Designing a minibinder against a willow DUF4283 protein

A methionine near the end of a helix is the landmark of this site on the DUF4283 domain-containing protein from Salix viminalis. Beside the helix run a loop and a strand whose backbone is open to pairing.

The target sequence: MPYHAVSSIAKKAWKPNGMEQVTTMADGFYVFRFRTEEAIGEILERGPWMFGGKHIVLQKWSPKFQFDKSRIASIPVWIRLRGLPLPLWTKQGLSLAASMVGTPLSCDEPTISCSRLDYARLCIELNASLPFIHQFEIESPLSDEPQLVKVDYEWKPLDVRDVNALAIIV

The starting design, an 80-residue minibinder: MRLNLRSRDGDPYRTYTLTIRSDDGFVLRQIQDLTESQLDALMRRQASFYDPRRVRREGNHLEAYARETGRRYDVDVTPN

The predicted pose of the binder on its target:
Amino acid sequence: MPYHAVSSIAKKAWKPNGMEQVTTMADGFYVFRFRTEEAIGEILERGPWMFGGKHIVLQKWSPKFQFDKSRIASIPVWIRLRGLPLPLWTKQGLSLAASMVGTPLSCDEPTISCSRLDYARLCIELNASLPFIHQFEIESPLSDEPQLVKVDYEWKPLDVRDVNALAIIV
Amino acid sequence: MRLNLRSRDGDPYRTYTLTIRSDDGFVLRQIQDLTESQLDALMRRQASFYDPRRVRREGNHLEAYARETGRRYDVDVTPN
């Protein structure tokens, strides 16, 4: 996707959230600078994002980040856990359950506040080159029957193979 | 933290079940058949949850503790 198209779409989508600048780097990398870290968190939580009908992989910049797609082993993906027993709707319980699928990073506000109980929505870091985990069982001490927890991926990078664009939020 | 699997025969098709038991009575079980490489990757994903300095291993059994709470978990790998 050409820089001008990405810049135009990003300004429309993220300028209200305090995006100040978009810059291109090496092949396929774009850097989006936001005024506050709060804005970065909101943009990540509102994912997944699509520009021009293709997913945009967003990663928060860190000093260890390198602008080389061949070095990216895992990416953040939002998942929905359906059937998670209510006693596990705590920070530790959510982290434990998410660890069965990938590296837990965060969860959305309705999950934290327990205001939506149809599913827990979590961001995990996932190695896209490995087979996906689709379900696991949880046995509660208060129940004789295991509960099946189903894992819904809001986006599966492996199905696309290629990252359309890699964006770094600073 | 890694589990050292006994891959004596080197069977690339051998699969495994991962089970985690918390000290408050929850049991989490991977029910998809996992190869050794999938299991190793999954255990690496879980390492961020556990304190790597508080791990005791006996064969395919691991006693681990959550970083934030110190809660004990028993982690078992069983061949299928």

The methionine is the target's M100. The binder pairs its second strand with the target's E137 and E139 and sets its first helix near S99. All structures here are computed, and whether a mutation helps or hurts binding is a prediction that no experiment has checked.

Problem: What happens with F26H/T69S, in the binder's second strand and a loop?

Solution: The pair is expected to hurt badly. The binder's F26 lies against the target's P87, L88, S140 and P141, while T69 hydrogen-bonds to Q92. The variant has no reliable pose. Histidine may be too polar for that largely nonpolar patch, and serine lacks threonine's methyl group, but their effects cannot be separated. The starting design stays.

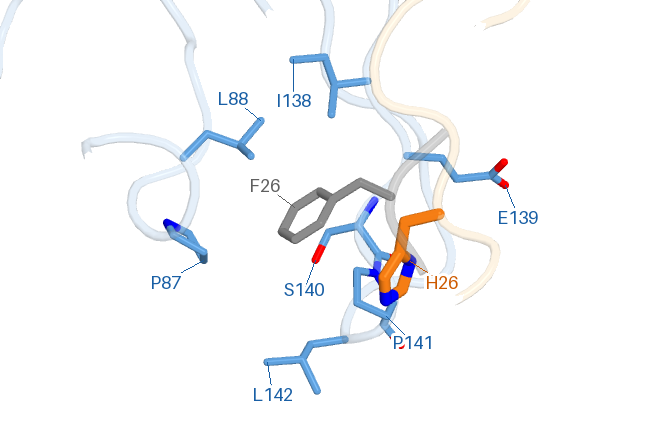
F26H laid onto the earlier pose near P87, L88 and P141, with the old side chain gray, the new one orange and target residues blue. These views use one predicted model apiece and draw its polar contacts as dashes; the text counts only contacts that most of the models share.

Problem: How does Y73F, in the binder's fifth strand, fare?

Solution: A large loss is predicted. Tyrosine rests on the target's L96 and hydrogen-bonds to Q92. Phenylalanine keeps the ring without the hydroxyl, so losing that polar link may be why the variant cannot be placed with confidence. It is dropped.

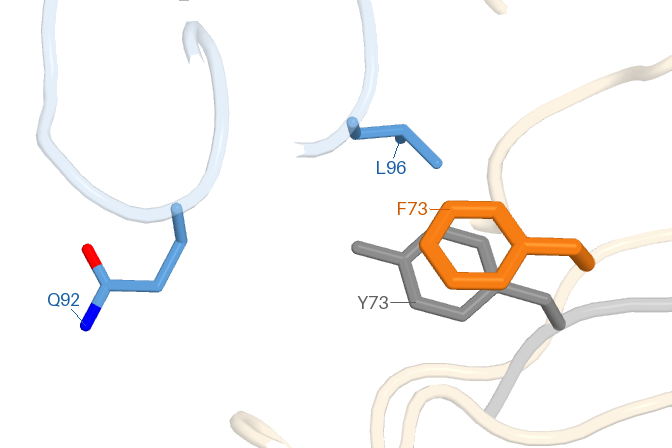
Y73F with the target's Q92 and L96.

Problem: What does A41V do in the binder's first helix?

Solution: It is expected to hurt severely, and is discarded. Alanine sits against the target's L130, whereas the valine variant finds no dependable fit. Valine is bulkier and less comfortable in a helix, and either property could spoil a close approach.

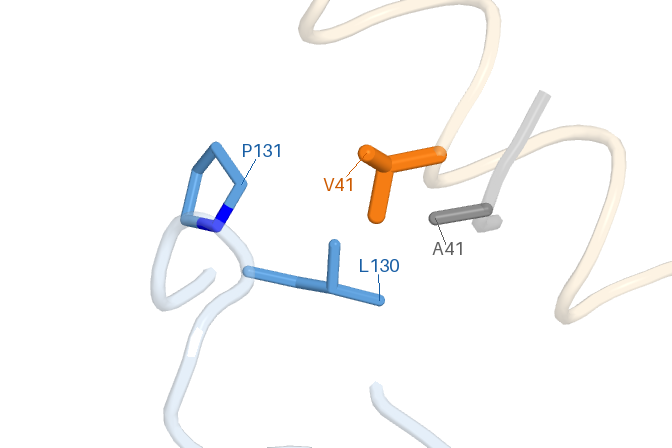
A41V with the target's L130 and P131.

Problem: What follows from L28P, in the binder's second strand?

Solution: Predicted binding falls sharply, so leucine stays. It reaches the target's L96, M100 and I138, a hydrophobic cluster spanning helix and strand. Proline is shorter and has no backbone NH, so it probably disrupts both this packing and the binder's sheet. No trustworthy pose emerges.

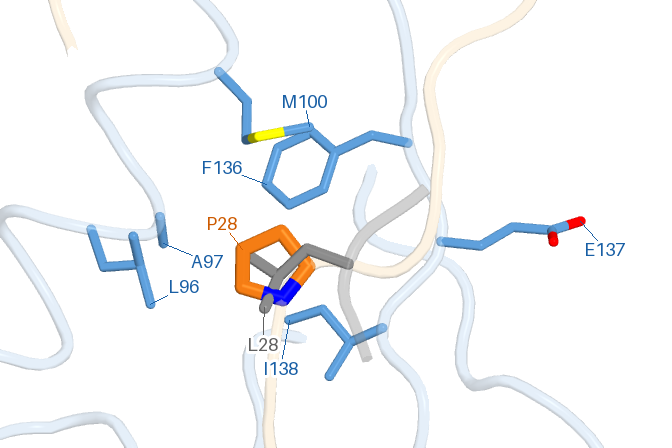
L28P with the target's L96, M100 and I138.

Problem: How does the binder's first helix respond to Q46D?

Solution: This mutation is expected to hurt a great deal and is set aside. Glutamine touches the target's S99 and hydrogen-bonds to its backbone; with aspartate, the docking is uncertain. A short, negative side chain is plausibly a poor neighbour for the carbonyl oxygens at a helix's end.

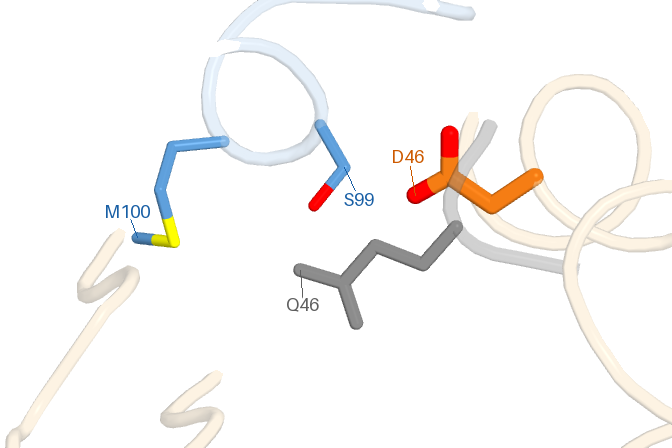
Q46D with the target's S99 and M100.

Problem: What is the effect of V27F, in the binder's second strand?

Solution: The prediction is much worse, and valine remains. It lies against the target's E139, and their backbones hydrogen-bond. Phenylalanine could make the same backbone bond in principle, so its bulk or weaker fit to the strand may explain the lack of a convincing pose.

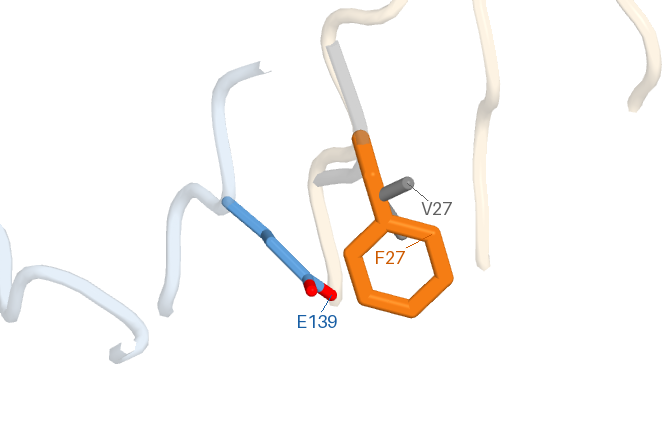
V27F with the target's E139.

Problem: Where does L42F, in the binder's first helix, lead?

Solution: It too is expected to hurt heavily and is rejected. Leucine only grazes the target's S99, M100 and V101, and the variant has no settled placement. Light contact need not mean spare room: a rigid ring may crowd the target or the binder's own core.

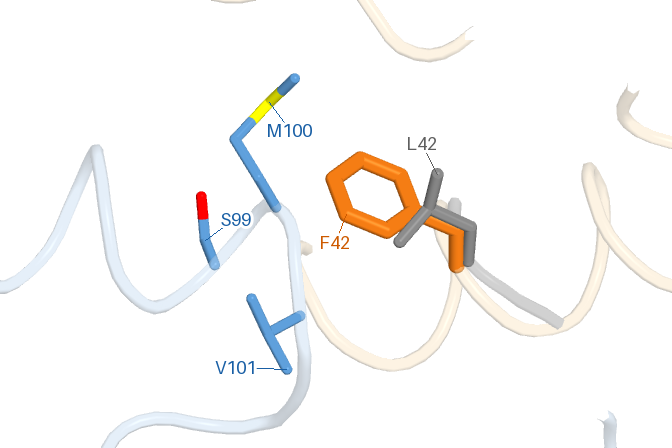
L42F laid onto the earlier pose, with the target's S99, M100 and V101.

Problem: What comes of D24V, in the loop before the binder's second strand?

Solution: It is expected to help, and this variant becomes the best design so far. Aspartate and valine both just brush the target's P141, while elsewhere the binder's L34 gains contact with P131. Removing a negative charge in the region of the target's E139 may be useful, but the local contacts do not explain the gain.

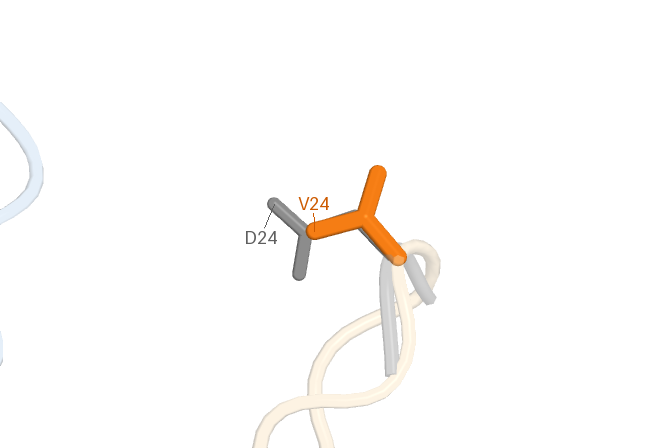
D24V, with no target residue close enough to be drawn.

Problem: With V24 in place, how does Q32L in the binder's second strand do?

Solution: A steep drop in binding is predicted, so glutamine is kept. Its amide hydrogen-bonds to the target's backbone at F132, H134 and Q135, and it leans on I133 and H134. Leucine cannot make those side-chain bonds, a likely reason that no credible pose is found.

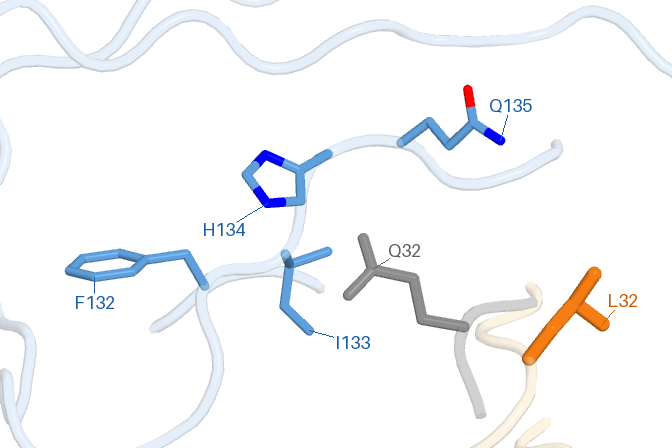
Q32L laid onto the earlier pose, with the target's F132, I133, H134 and Q135.

Problem: What does R45Q bring to the binder's first helix?

Solution: The mutation is expected to help, and is carried forward with V24. Arginine hydrogen-bonds with the target's backbone at V101 and N127, makes a backbone bond with T103, and touches G102, L126 and L130. Glutamine keeps the G102 contact and bonds to the backbone of S99. The binder's L42 now meets M100 and L130, and F49 meets Q92, although Q32 loses its bond to Q135 and Q46 its bond to S99. In this setting, the shorter side chain may let the helix settle more snugly.

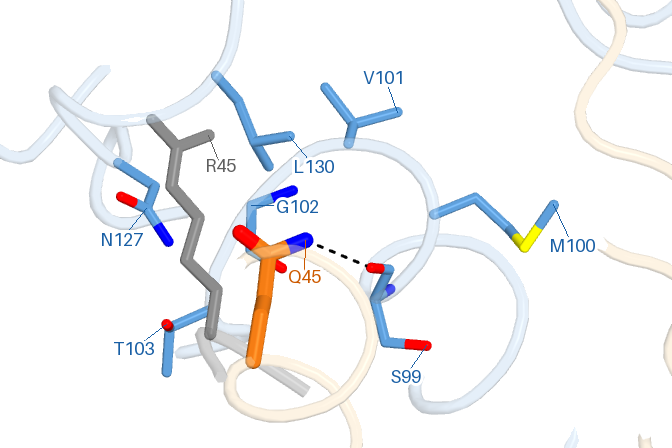
R45Q with the target's S99, V101, G102, N127 and L130.

Problem: What about F26V, in the binder's second strand?

Solution: It is expected to hurt greatly, and the best design so far stands. Phenylalanine spans the target's P87, L88, S140 and P141; with valine, the pose is unresolved. Valine is nonpolar but small, which suggests that this patch needs a broad surface as well as a greasy one.

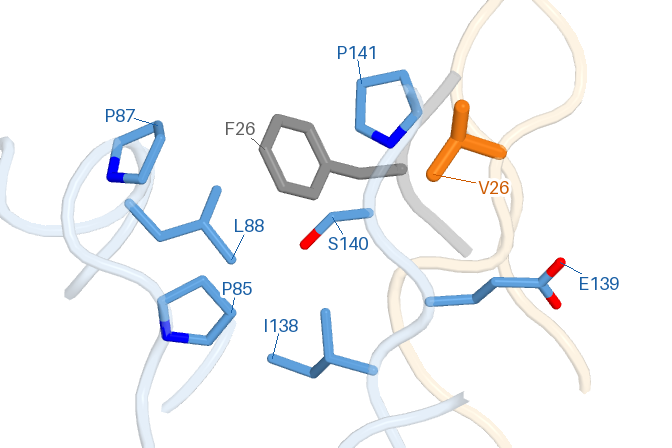
F26V laid onto the earlier pose, with the target's P87, L88, S140 and P141.

Problem: How do M43L/Q45R, both in the binder's first helix, fare together?

Solution: They are expected to hurt and are not kept. Neither methionine nor leucine at 43 has a lasting target contact. Arginine trades glutamine's S99 bond for its former links to the target's V101, T103 and N127, and the binder's Q32 and Q46 recover their lost bonds. This largely restores an arrangement already outdone, so more hydrogen bonds need not mean a better design. Any share due to M43L is unclear.

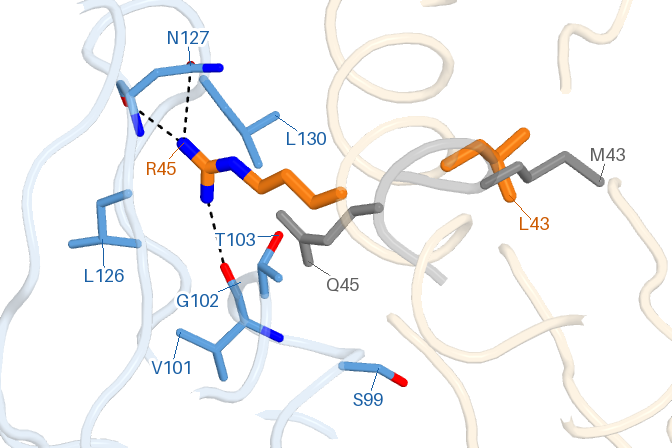
Q45R and M43L with the target's S99, V101, T103 and N127.

Problem: What happens with Q30V/F49A, in the binder's second strand and first helix?

Solution: The computed loss is large, and both are discarded. Q30 hydrogen-bonds to the backbone of the target's M100 and touches I133, while F49 covers Q92, S95 and L96. The variant gives up an amide and an aromatic ring, and has no reliable pose. Either loss could be responsible.

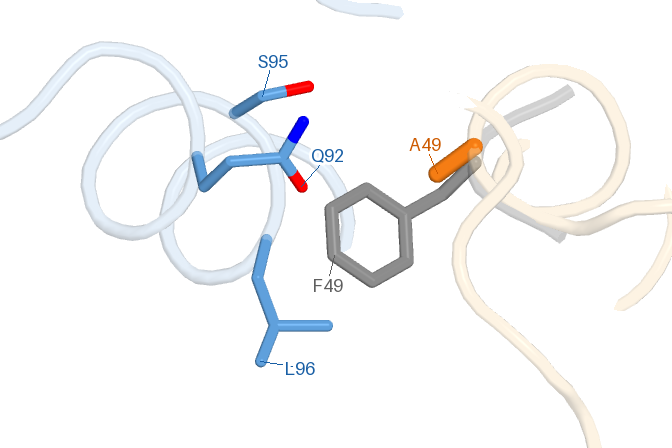
F49A laid onto the earlier pose, with the target's Q92, S95 and L96.

Problem: What is the result of I31T/Q45R, in the binder's second strand and first helix?

Solution: This pair is expected to help and gives the new best design so far. Isoleucine lies on the target's Q135 and E137, whereas threonine makes no steady contact. Arginine still touches G102, as glutamine does, but extends the backbone bonding from S99 to M100 and V101. The binder's L18, I20 and Q30 gain packing on M100, while Q32 lets go of F132, I133 and H134.

Only T31 distinguishes this variant from the earlier D24V design, so threonine appears to be useful alongside arginine. Perhaps releasing one strand contact lets the binder close around M100, with arginine's positive charge suiting the end of the target's helix.

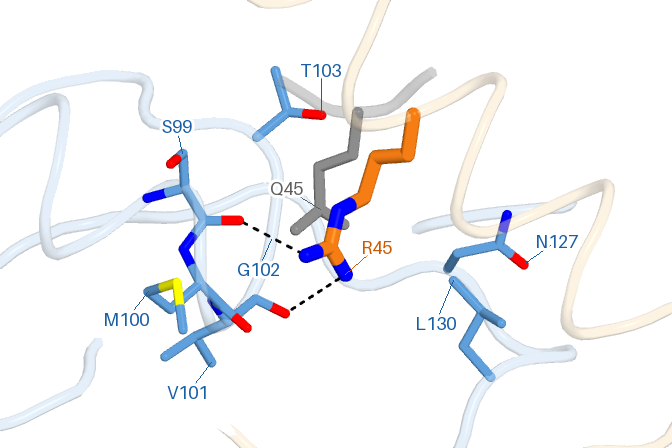
Q45R with the target's S99, M100, V101 and G102.

Problem: How does Q30A/R45N, again in the binder's second strand and first helix, compare?

Solution: It is expected to make little difference, so the best design so far is retained. Alanine gives up glutamine's bond and packing with the target's M100, keeps I133 and adds F136. Asparagine leaves the S99 to G102 stretch for N127 and L130. The pose shifts: the binder's I20, S22 and L28 pick up S99, L96 and F136 respectively, while F26 loses P87 and Q38 loses S129 and L130. The new packing may offset the lost bonds.

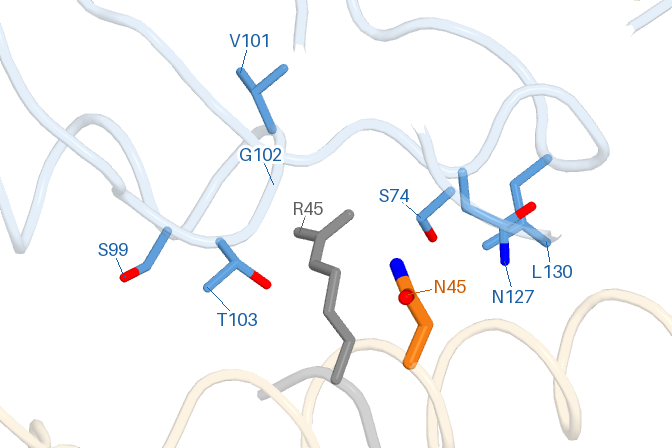
R45N with the target's S99, V101, G102, N127 and L130.

The best design overall carries D24V/I31T, with arginine back at 45. It is predicted to bind far better than the start, and its modelled interface is confident.

The final sequence: MRLNLRSRDGDPYRTYTLTIRSDVGFVLRQTQDLTESQLDALMRRQASFYDPRRVRREGNHLEAYARETGRRYDVDVTPN

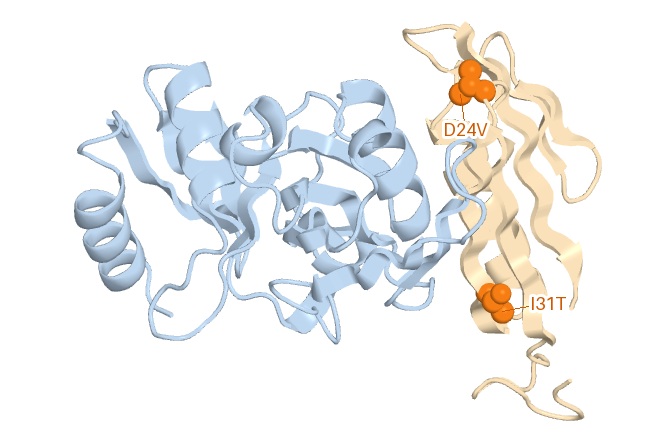
The whole final complex, with the target pale blue, the binder pale orange and side chains that differ from the start as orange spheres.

For this target, the predictions favor hydrophobic cover around M100 and L96, supplied by the binder's L18, I20, L28, F49 and Y73, and a broad ring at 26 over the target's P87, L88 and P141. The binder's V27 and R29 pair with the backbone of E139 and E137, while R29 and E68 form salt bridges with the target's E139 and K91.

At the end of the target's helix, the favored design offers hydrogen-bond donors at 30, 45 and 46, although shorter residues at 30 and 45 do about as well in a shifted pose. The predictions also favor valine at 24, threonine at 31 alongside R45, and a small alanine at 41 against the target's L130. They argue against added bulk at 27, 41 or 42, proline at 28, aspartate at 46 and a small side chain at 26. Replacing Q32 with leucine or removing Y73's hydroxyl is also disfavored, though both were tested only in earlier designs and their hydrogen bonds are absent from the final model.